Q: The target is the abasic site processing protein from Bacillota.

Target sequence: MCGRFYVDEGTAWEIEGVIRGIDLQLEKMRTGDIFPSQLAGILTCHSRQHSLPEEGPATREAPAFALEEMHWGFPQYQKKGLLINARAETALERKSFCDSVLHRRCIIPAKHFYEWDDHKNKVTFFREDSSILYMAGFYNMFQNEKRFIILTTQANNSVIPVHNRMPLVLENKELEDWIYDDKFTEYALHKTSPELYREQEYEQQSLFLT

Starting minibinder sequence: QEEDPELRAEFSPAQLELVRRYNAEHGPTARLGRDEKGRPVIFYDEDYEDLADAEDARRAREQ

Folding the sequences together gives this model.
Amino acid sequence: MCGRFYVDEGTAWEIEGVIRGIDLQLEKMRTGDIFPSQLAGILTCHSRQHSLPEEGPATREAPAFALEEMHWGFPQYQKKGLLINARAETALERKSFCDSVLHRRCIIPAKHFYEWDDHKNKVTFFREDSSILYMAGFYNMFQNEKRFIILTTQANNSVIPVHNRMPLVLENKELEDWIYDDKFTEYALHKTSPELYREQEYEQQSLFLT
Amino acid sequence: QEEDPELRAEFSPAQLELVRRYNAEHGPTARLGRDEKGRPVIFYDEDYEDLADAEDARRAREQ
Repeated sequence: MCGRFYVDEGTAWEIEGVIRGIDLQLEKMRTGDIFPSQLAGILTCHSRQHSLPEEGPATREAPAFALEEMHWGFPQYQKKGLLINARAETALERKSFCDSVLHRRCIIPAKHFYEWDDHKNKVTFFREDSSILYMAGFYNMFQNEKRFIILTTQANNSVIPVHNRMPLVLENKELEDWIYDDKFTEYALHKTSPELYREQEYEQQSLFLT
Repeated sequence: QEEDPELRAEFSPAQLELVRRYNAEHGPTARLGRDEKGRPVIFYDEDYEDLADAEDARRAREQ
């Protein structure tokens, strides 16, 4: 279960290239470690029913995403709990998630995310080229608040030594298709996430303990 | 976080037992944590009602 990720100013600057029509909302993007229930900056579908002319030819210069603040987690109506992840393999089969996956997809940009192994060692996961992670998710409305969930998939070889689940990570070229192409959505829910790099204390501690 | 003694102490014995039974029945789908205001919260990656409905549908197909 992915329960914490990190956003820095470099993340905000990097996503500026993929949003359109939003001038300085990036200055208000929350940075630091993001915990469940907190606000985060989330990429969503750009409104198509605008009064006007985004006639802008959707030239190839920039994909059209909106940046919105959303709280992390869906409330459970009968329990004091939060749904913070959803398993991509079964999300379309779940009444709690299906409608949101079909109609309200989003992207969660992060510099890195954290997992803890069975020995409680904190492990930081990040992209090979130090670019930001784009995690696939979805959102819904709860009492006039937008709230998001991060999709997870089976851990690949880079993550499995630490935890058996990982975020569903999108490549930069997949971002438009995830938001706008329903056929890609079904494919993406079953794809393997890319290999990640990790940093952990365990290797340093084991050298020290011998 | 689940093994943080201070966090666990903020849940009732009944809540802790519910989480234990839920995870035993459905796999590790619940975890103890805190919200943005530091309040104790249970985090999930499955909804219990959705799991119950899926089980019922599977049984109906296997008759």

A: All structures and binding effects here are predicted by computation, not measured.

Q: What does R31A+F43R+D47H+L51F in the binder do to binding?

A: Predicted binding becomes much weaker, with no reliable pose. Originally, binder R31 rests on target M1, F43 on target P36, L82 and I84, and D47 hydrogen-bonds to target S96, while L51 grazes target R94. Arginine may suit the nonpolar patch under F43 poorly, but the four substitutions cannot be separated.

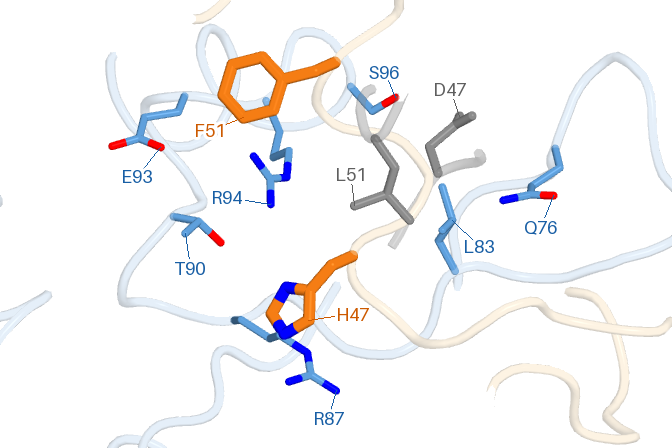
L51F and D47H are laid onto the earlier pose near target R94 and S96, with old side chains gray, new ones orange and target residues blue. In every panel, a dashed line is a polar contact in that particular model; the text follows the consensus of the predictions, so the two can differ.

Q: Does binding get worse or better with R31K+D35E+F43I+E46V?

A: Much worse, most likely; the binder cannot be placed with confidence. Valine cannot keep binder E46's salt bridge to target R94, which is one possible cause. The other substitutions alter residues lying against target M1, P36, S37, L82 and I84, and could also contribute.

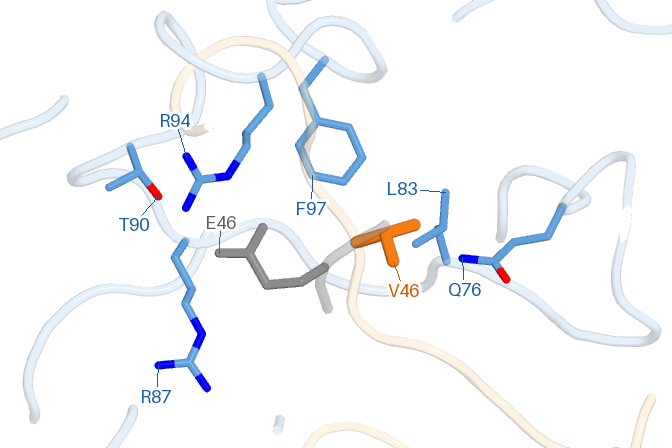
E46V is laid onto the earlier pose near target R87, R94 and F97.

Q: Would V41Y+F43L+Y44L+D47W make a stronger or weaker binder?

A: Far weaker, by prediction, with no dependable pose. Three substitutions fall in the binder's second strand, whose backbone pairs with target L82 and I84. Changing its side chains may upset that pairing, while D47W replaces a hydrogen-bond partner of target S96.

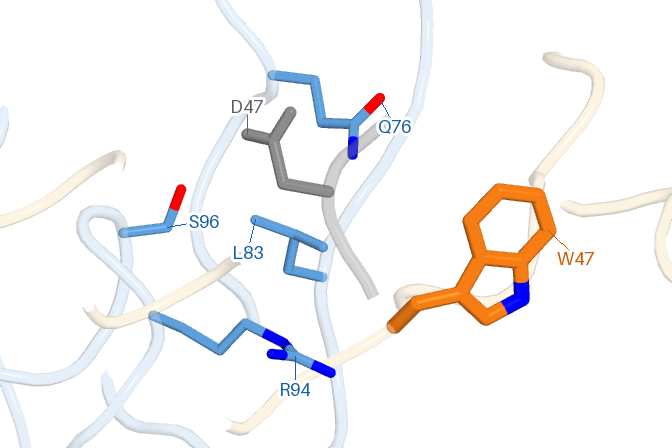
D47W is overlaid on the earlier pose beside target Q76, L83, R94 and S96.

Q: Does V41F weaken binding?

A: Yes, predicted binding falls sharply, and no clear pose emerges. Binder V41, in that same strand, sits against target L82. Phenylalanine is also nonpolar, so the likely problem is its bulk, or the loss of valine's preference for strands.

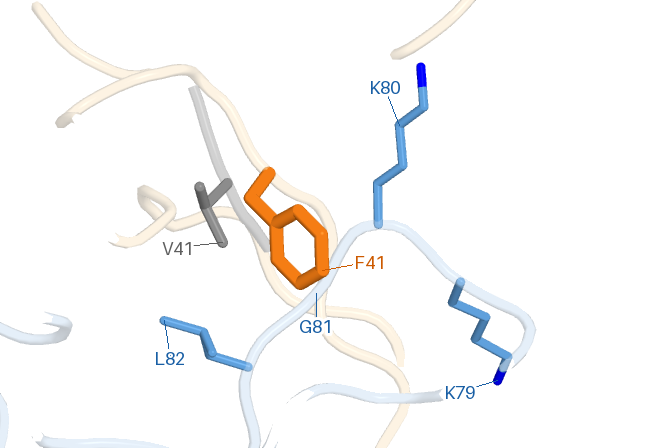
V41F is overlaid on the earlier pose beside target K79 through L82.

Q: Should I worry that E36D might wreck binding?

A: No, it is expected to enhance binding, and this becomes the working design. The shorter loop residue keeps its packing and backbone hydrogen bond with target S37 but leaves target Q38. Binder E49 also moves from target Y77 to K79. These contacts do not readily explain the gain.

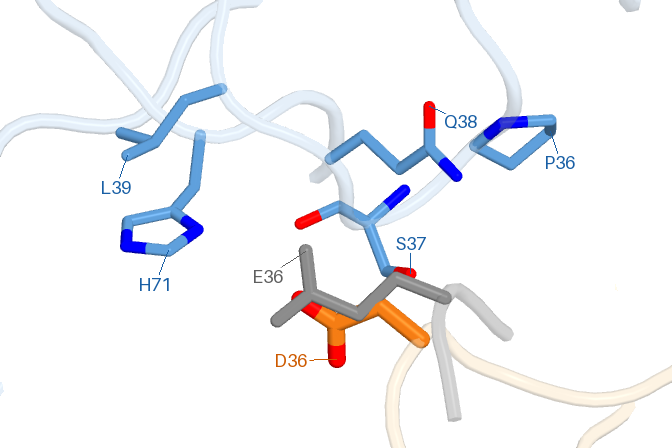
E36D is shown with target P36, S37 and Q38.

Q: Verdict on Q1E+D35Q+D47Q+L51E?

A: Highly detrimental in the prediction, leaving the pose uncertain. In the working design, binder D47 hydrogen-bonds to target Q76 and S96, and binder L51 leans on target R94. Binder Q1 and D35 make little or no contact, so the two third-helix substitutions are likelier causes.

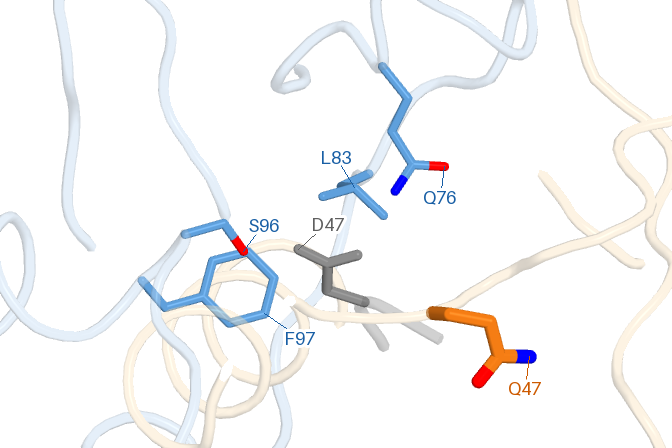
D47Q is laid onto the earlier pose near target Q76, S96 and F97.

Q: What consequence does D36L+F43I+Y44A+D56A have?

A: Modelled binding becomes stronger, and all four join the working design. Binder L36 trades the hydrogen bond to target S37 for packing across S37 and Q38. Binder I43 keeps target P36 and I84 but loses L82. Binder A44 gives up tyrosine's contacts with target G81 and L83 while preserving the backbone pairing, and position 56 stays off the interface.

The pose shifts, bringing binder T29 onto target M1 and breaking the salt bridges from binder D45 and E46 to target R87 and R94, respectively. Smaller strand side chains may permit a better seating, though this step isolates none.

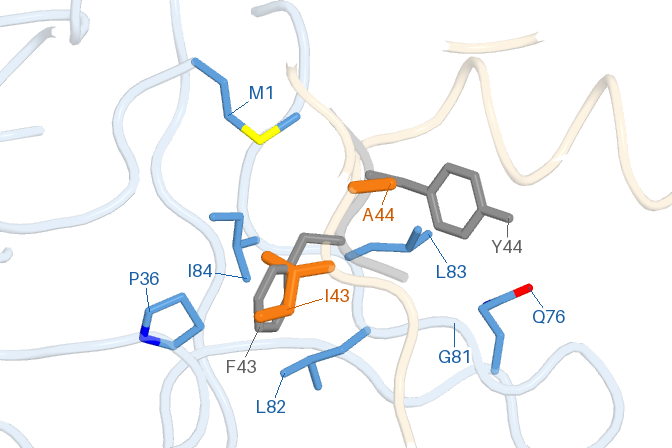
Y44A and F43I appear with target P36 and G81 through I84.

Q: Is binding worse or better with E3I?

A: Worse, the prediction says. Neither side chain at this binder loop position touches the target consistently, so contacts leave the loss unexplained.

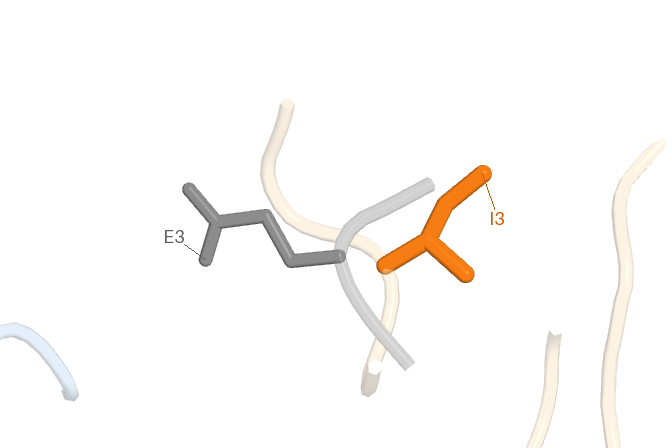
E3I is shown with the old binder laid onto the new pose and no target residue close enough to draw.

Q: If R31Y were made, would you call the binder stronger or weaker?

A: Neither; predicted binding is comparable, so R31 stays. In the binder's first strand, tyrosine reaches target M1, where arginine now has no lasting contact. Binder E46 also switches its salt bridge from target R87 to R94, and the rearrangements bring no clear net benefit.

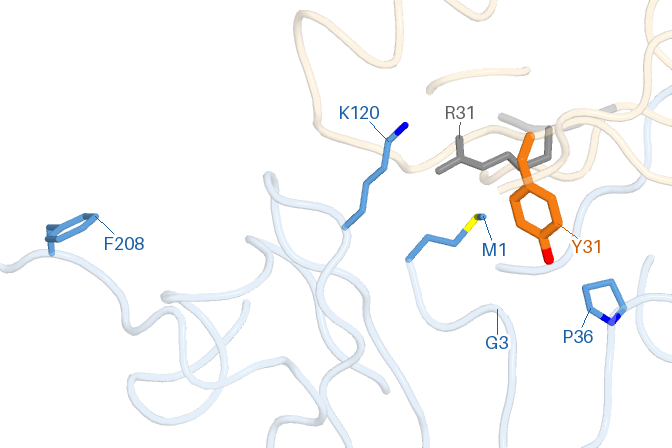
R31Y is shown near target M1, G3 and P36.

Q: Does A44Y weaken binding?

A: Yes, severely in the model, which finds no trustworthy pose. Binder A44 holds target L82 and I84 through backbone hydrogen bonds alone. Tyrosine fits in the starting design, so its failure here suggests that the shifted arrangement no longer accommodates the ring.

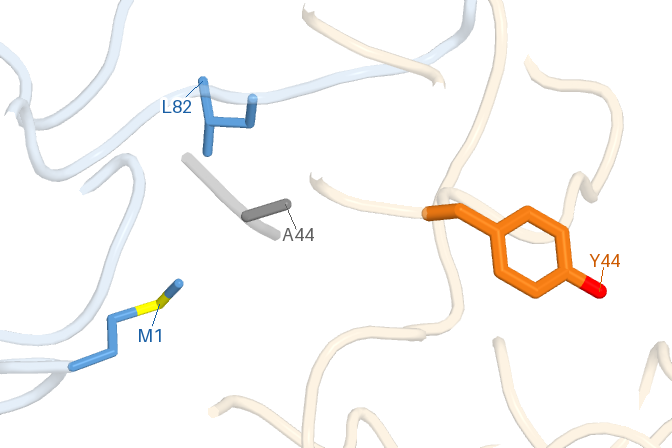
A44Y is laid onto the earlier pose near target M1 and L82.

Q: Should I worry about E3S+Y22Q+D45E+E46T?

A: Yes, binding is predicted to worsen greatly, and the pose shifts. Binder E46 lies against target A86, R94 and F97 and bonds to R87, whereas threonine only brushes target L83 and N85. That loss may outweigh binder E45's new salt bridge to target R87. Binder positions 3 and 22 have little contact to lose.

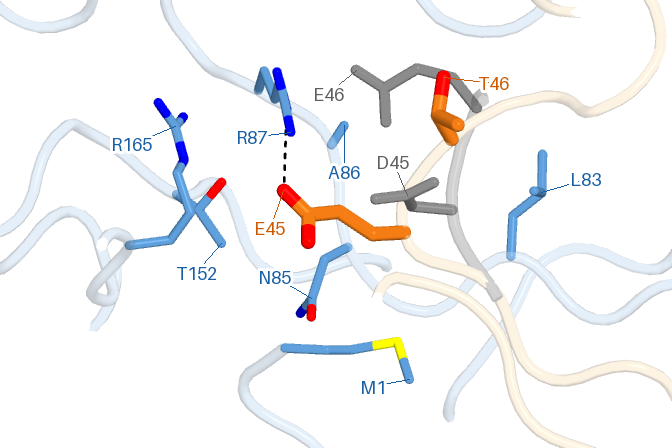
E46T and D45E appear with target M1, N85, A86 and R87.

Q: Verdict on A44F?

A: Strongly detrimental to predicted binding, with no convincing pose. Phenylalanine fares like tyrosine where alanine pairs with target L82 and I84, pointing to ring size rather than the hydroxyl.

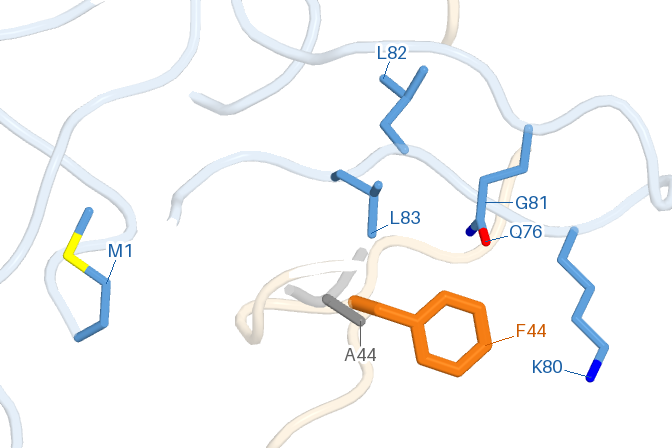
A44F is shown with target G81, L82 and L83.

Q: What does E2H+R31V+P40Q+E49Y do to binding?

A: Computed binding becomes weaker. Binder Y49 exchanges glutamate's bonds with target R94 and S96 for broad packing on target Q76, K79, G81, L82 and L83, plus a hydrogen bond to L82's backbone. However, P40Q loosens contact with target K80, and binder Y48 loses target K79 and G81, possibly costing more. Binder positions 2 and 31 have no steady contacts either way.

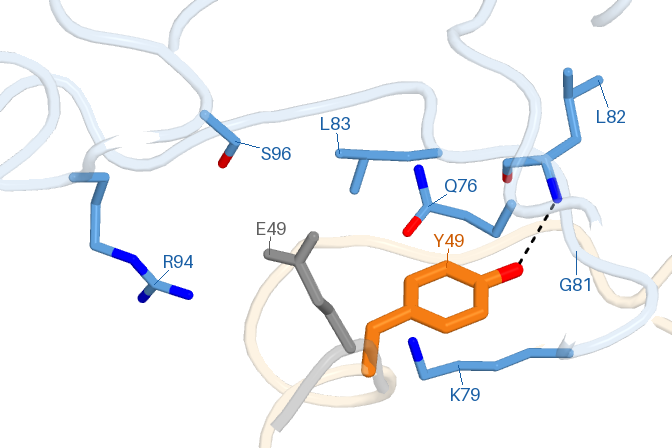
E49Y appears with target Q76, K79, L83 and R94.

Q: Does binding get worse or better with E49F alone?

A: Better, according to the prediction, and it enters the working design. From the third helix, binder F49 covers the same five target residues as tyrosine, and binder P28 gains target W116 and D117. Burying a ring here seems worth more than glutamate's polar bonds. The previous step may have suffered from its other substitutions or from tyrosine's hydroxyl.

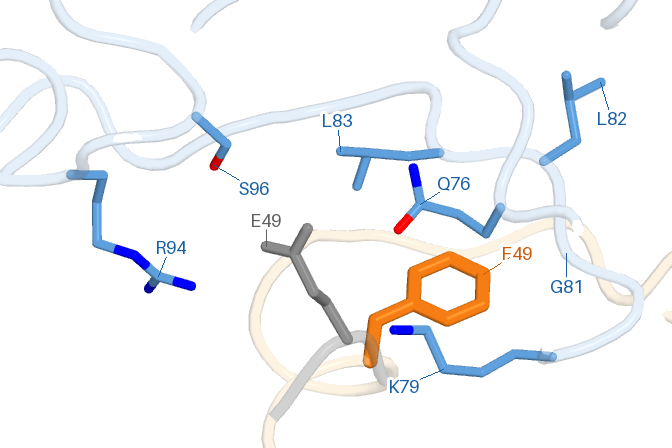
E49F appears with target Q76, K79, G81, L82 and L83.

Q: Would P40R+I43T+E46Q+D50L give a stronger or weaker binder?

A: Much weaker, as modelled, with no settled pose. Binder E46 and D50 both form salt bridges with target R94, and both lose their charge. I43T brings a hydroxyl to target P36, L82 and I84, and P40R adds positive charge near target K80. Any of these could hurt.

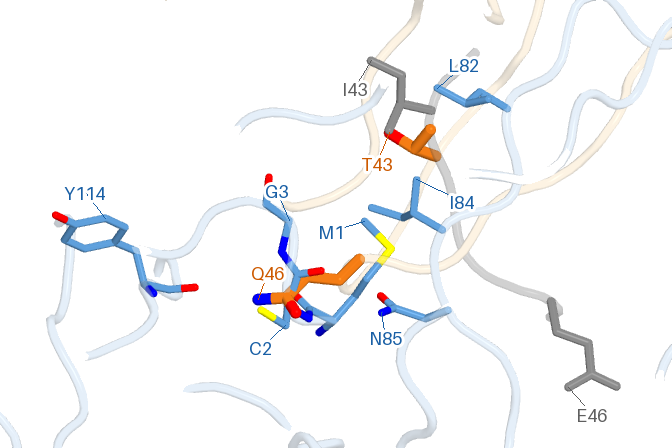
E46Q and I43T are overlaid on the earlier pose near target L82, I84 and N85.

Q: Does E46W weaken binding?

A: No, predicted binding looks about the same, so E46 stays. Tryptophan keeps the backbone bond to target N85 and spreads over target L83, A86, R94, S96 and F97. That packing may offset losing both salt bridges to target R94.

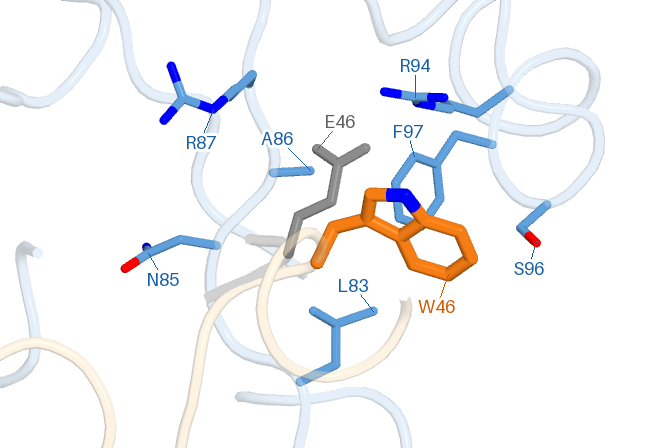
E46W is shown with target N85, R94, S96 and F97.

Q: Which design is best overall?

A: The one carrying E36L+F43I+Y44A+E49F+D56A relative to the start, which it far outranks in predicted binding.

Final sequence: QEEDPELRAEFSPAQLELVRRYNAEHGPTARLGRDLKGRPVIIADEDYFDLADAEAARRAREQ

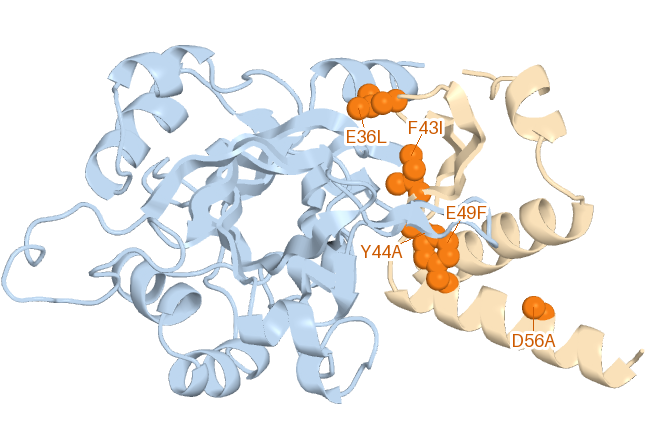
The final complex shows the target in pale blue, the binder in pale orange and the substituted side chains as orange spheres.

Q: What does this target want from a binder?

A: The predictions favor a strand that pairs, through the backbones of binder I42 and A44, with target K80, L82 and I84. Its side chains are compact and nonpolar: valine at 41, alanine at 44 and, with less direct evidence, isoleucine at 43.

In the neighboring helix, they favor phenylalanine at binder 49, covering target Q76, K79 and G81 through L83. Binder 46 can meet target R94 with either glutamate's charge or tryptophan's broad surface.

They disfavor phenylalanine at binder 41, aromatic rings at 44 in the final arrangement, and isoleucine at 3. Valine, threonine and glutamine at 46 also warrant caution, although each appears only alongside other substitutions.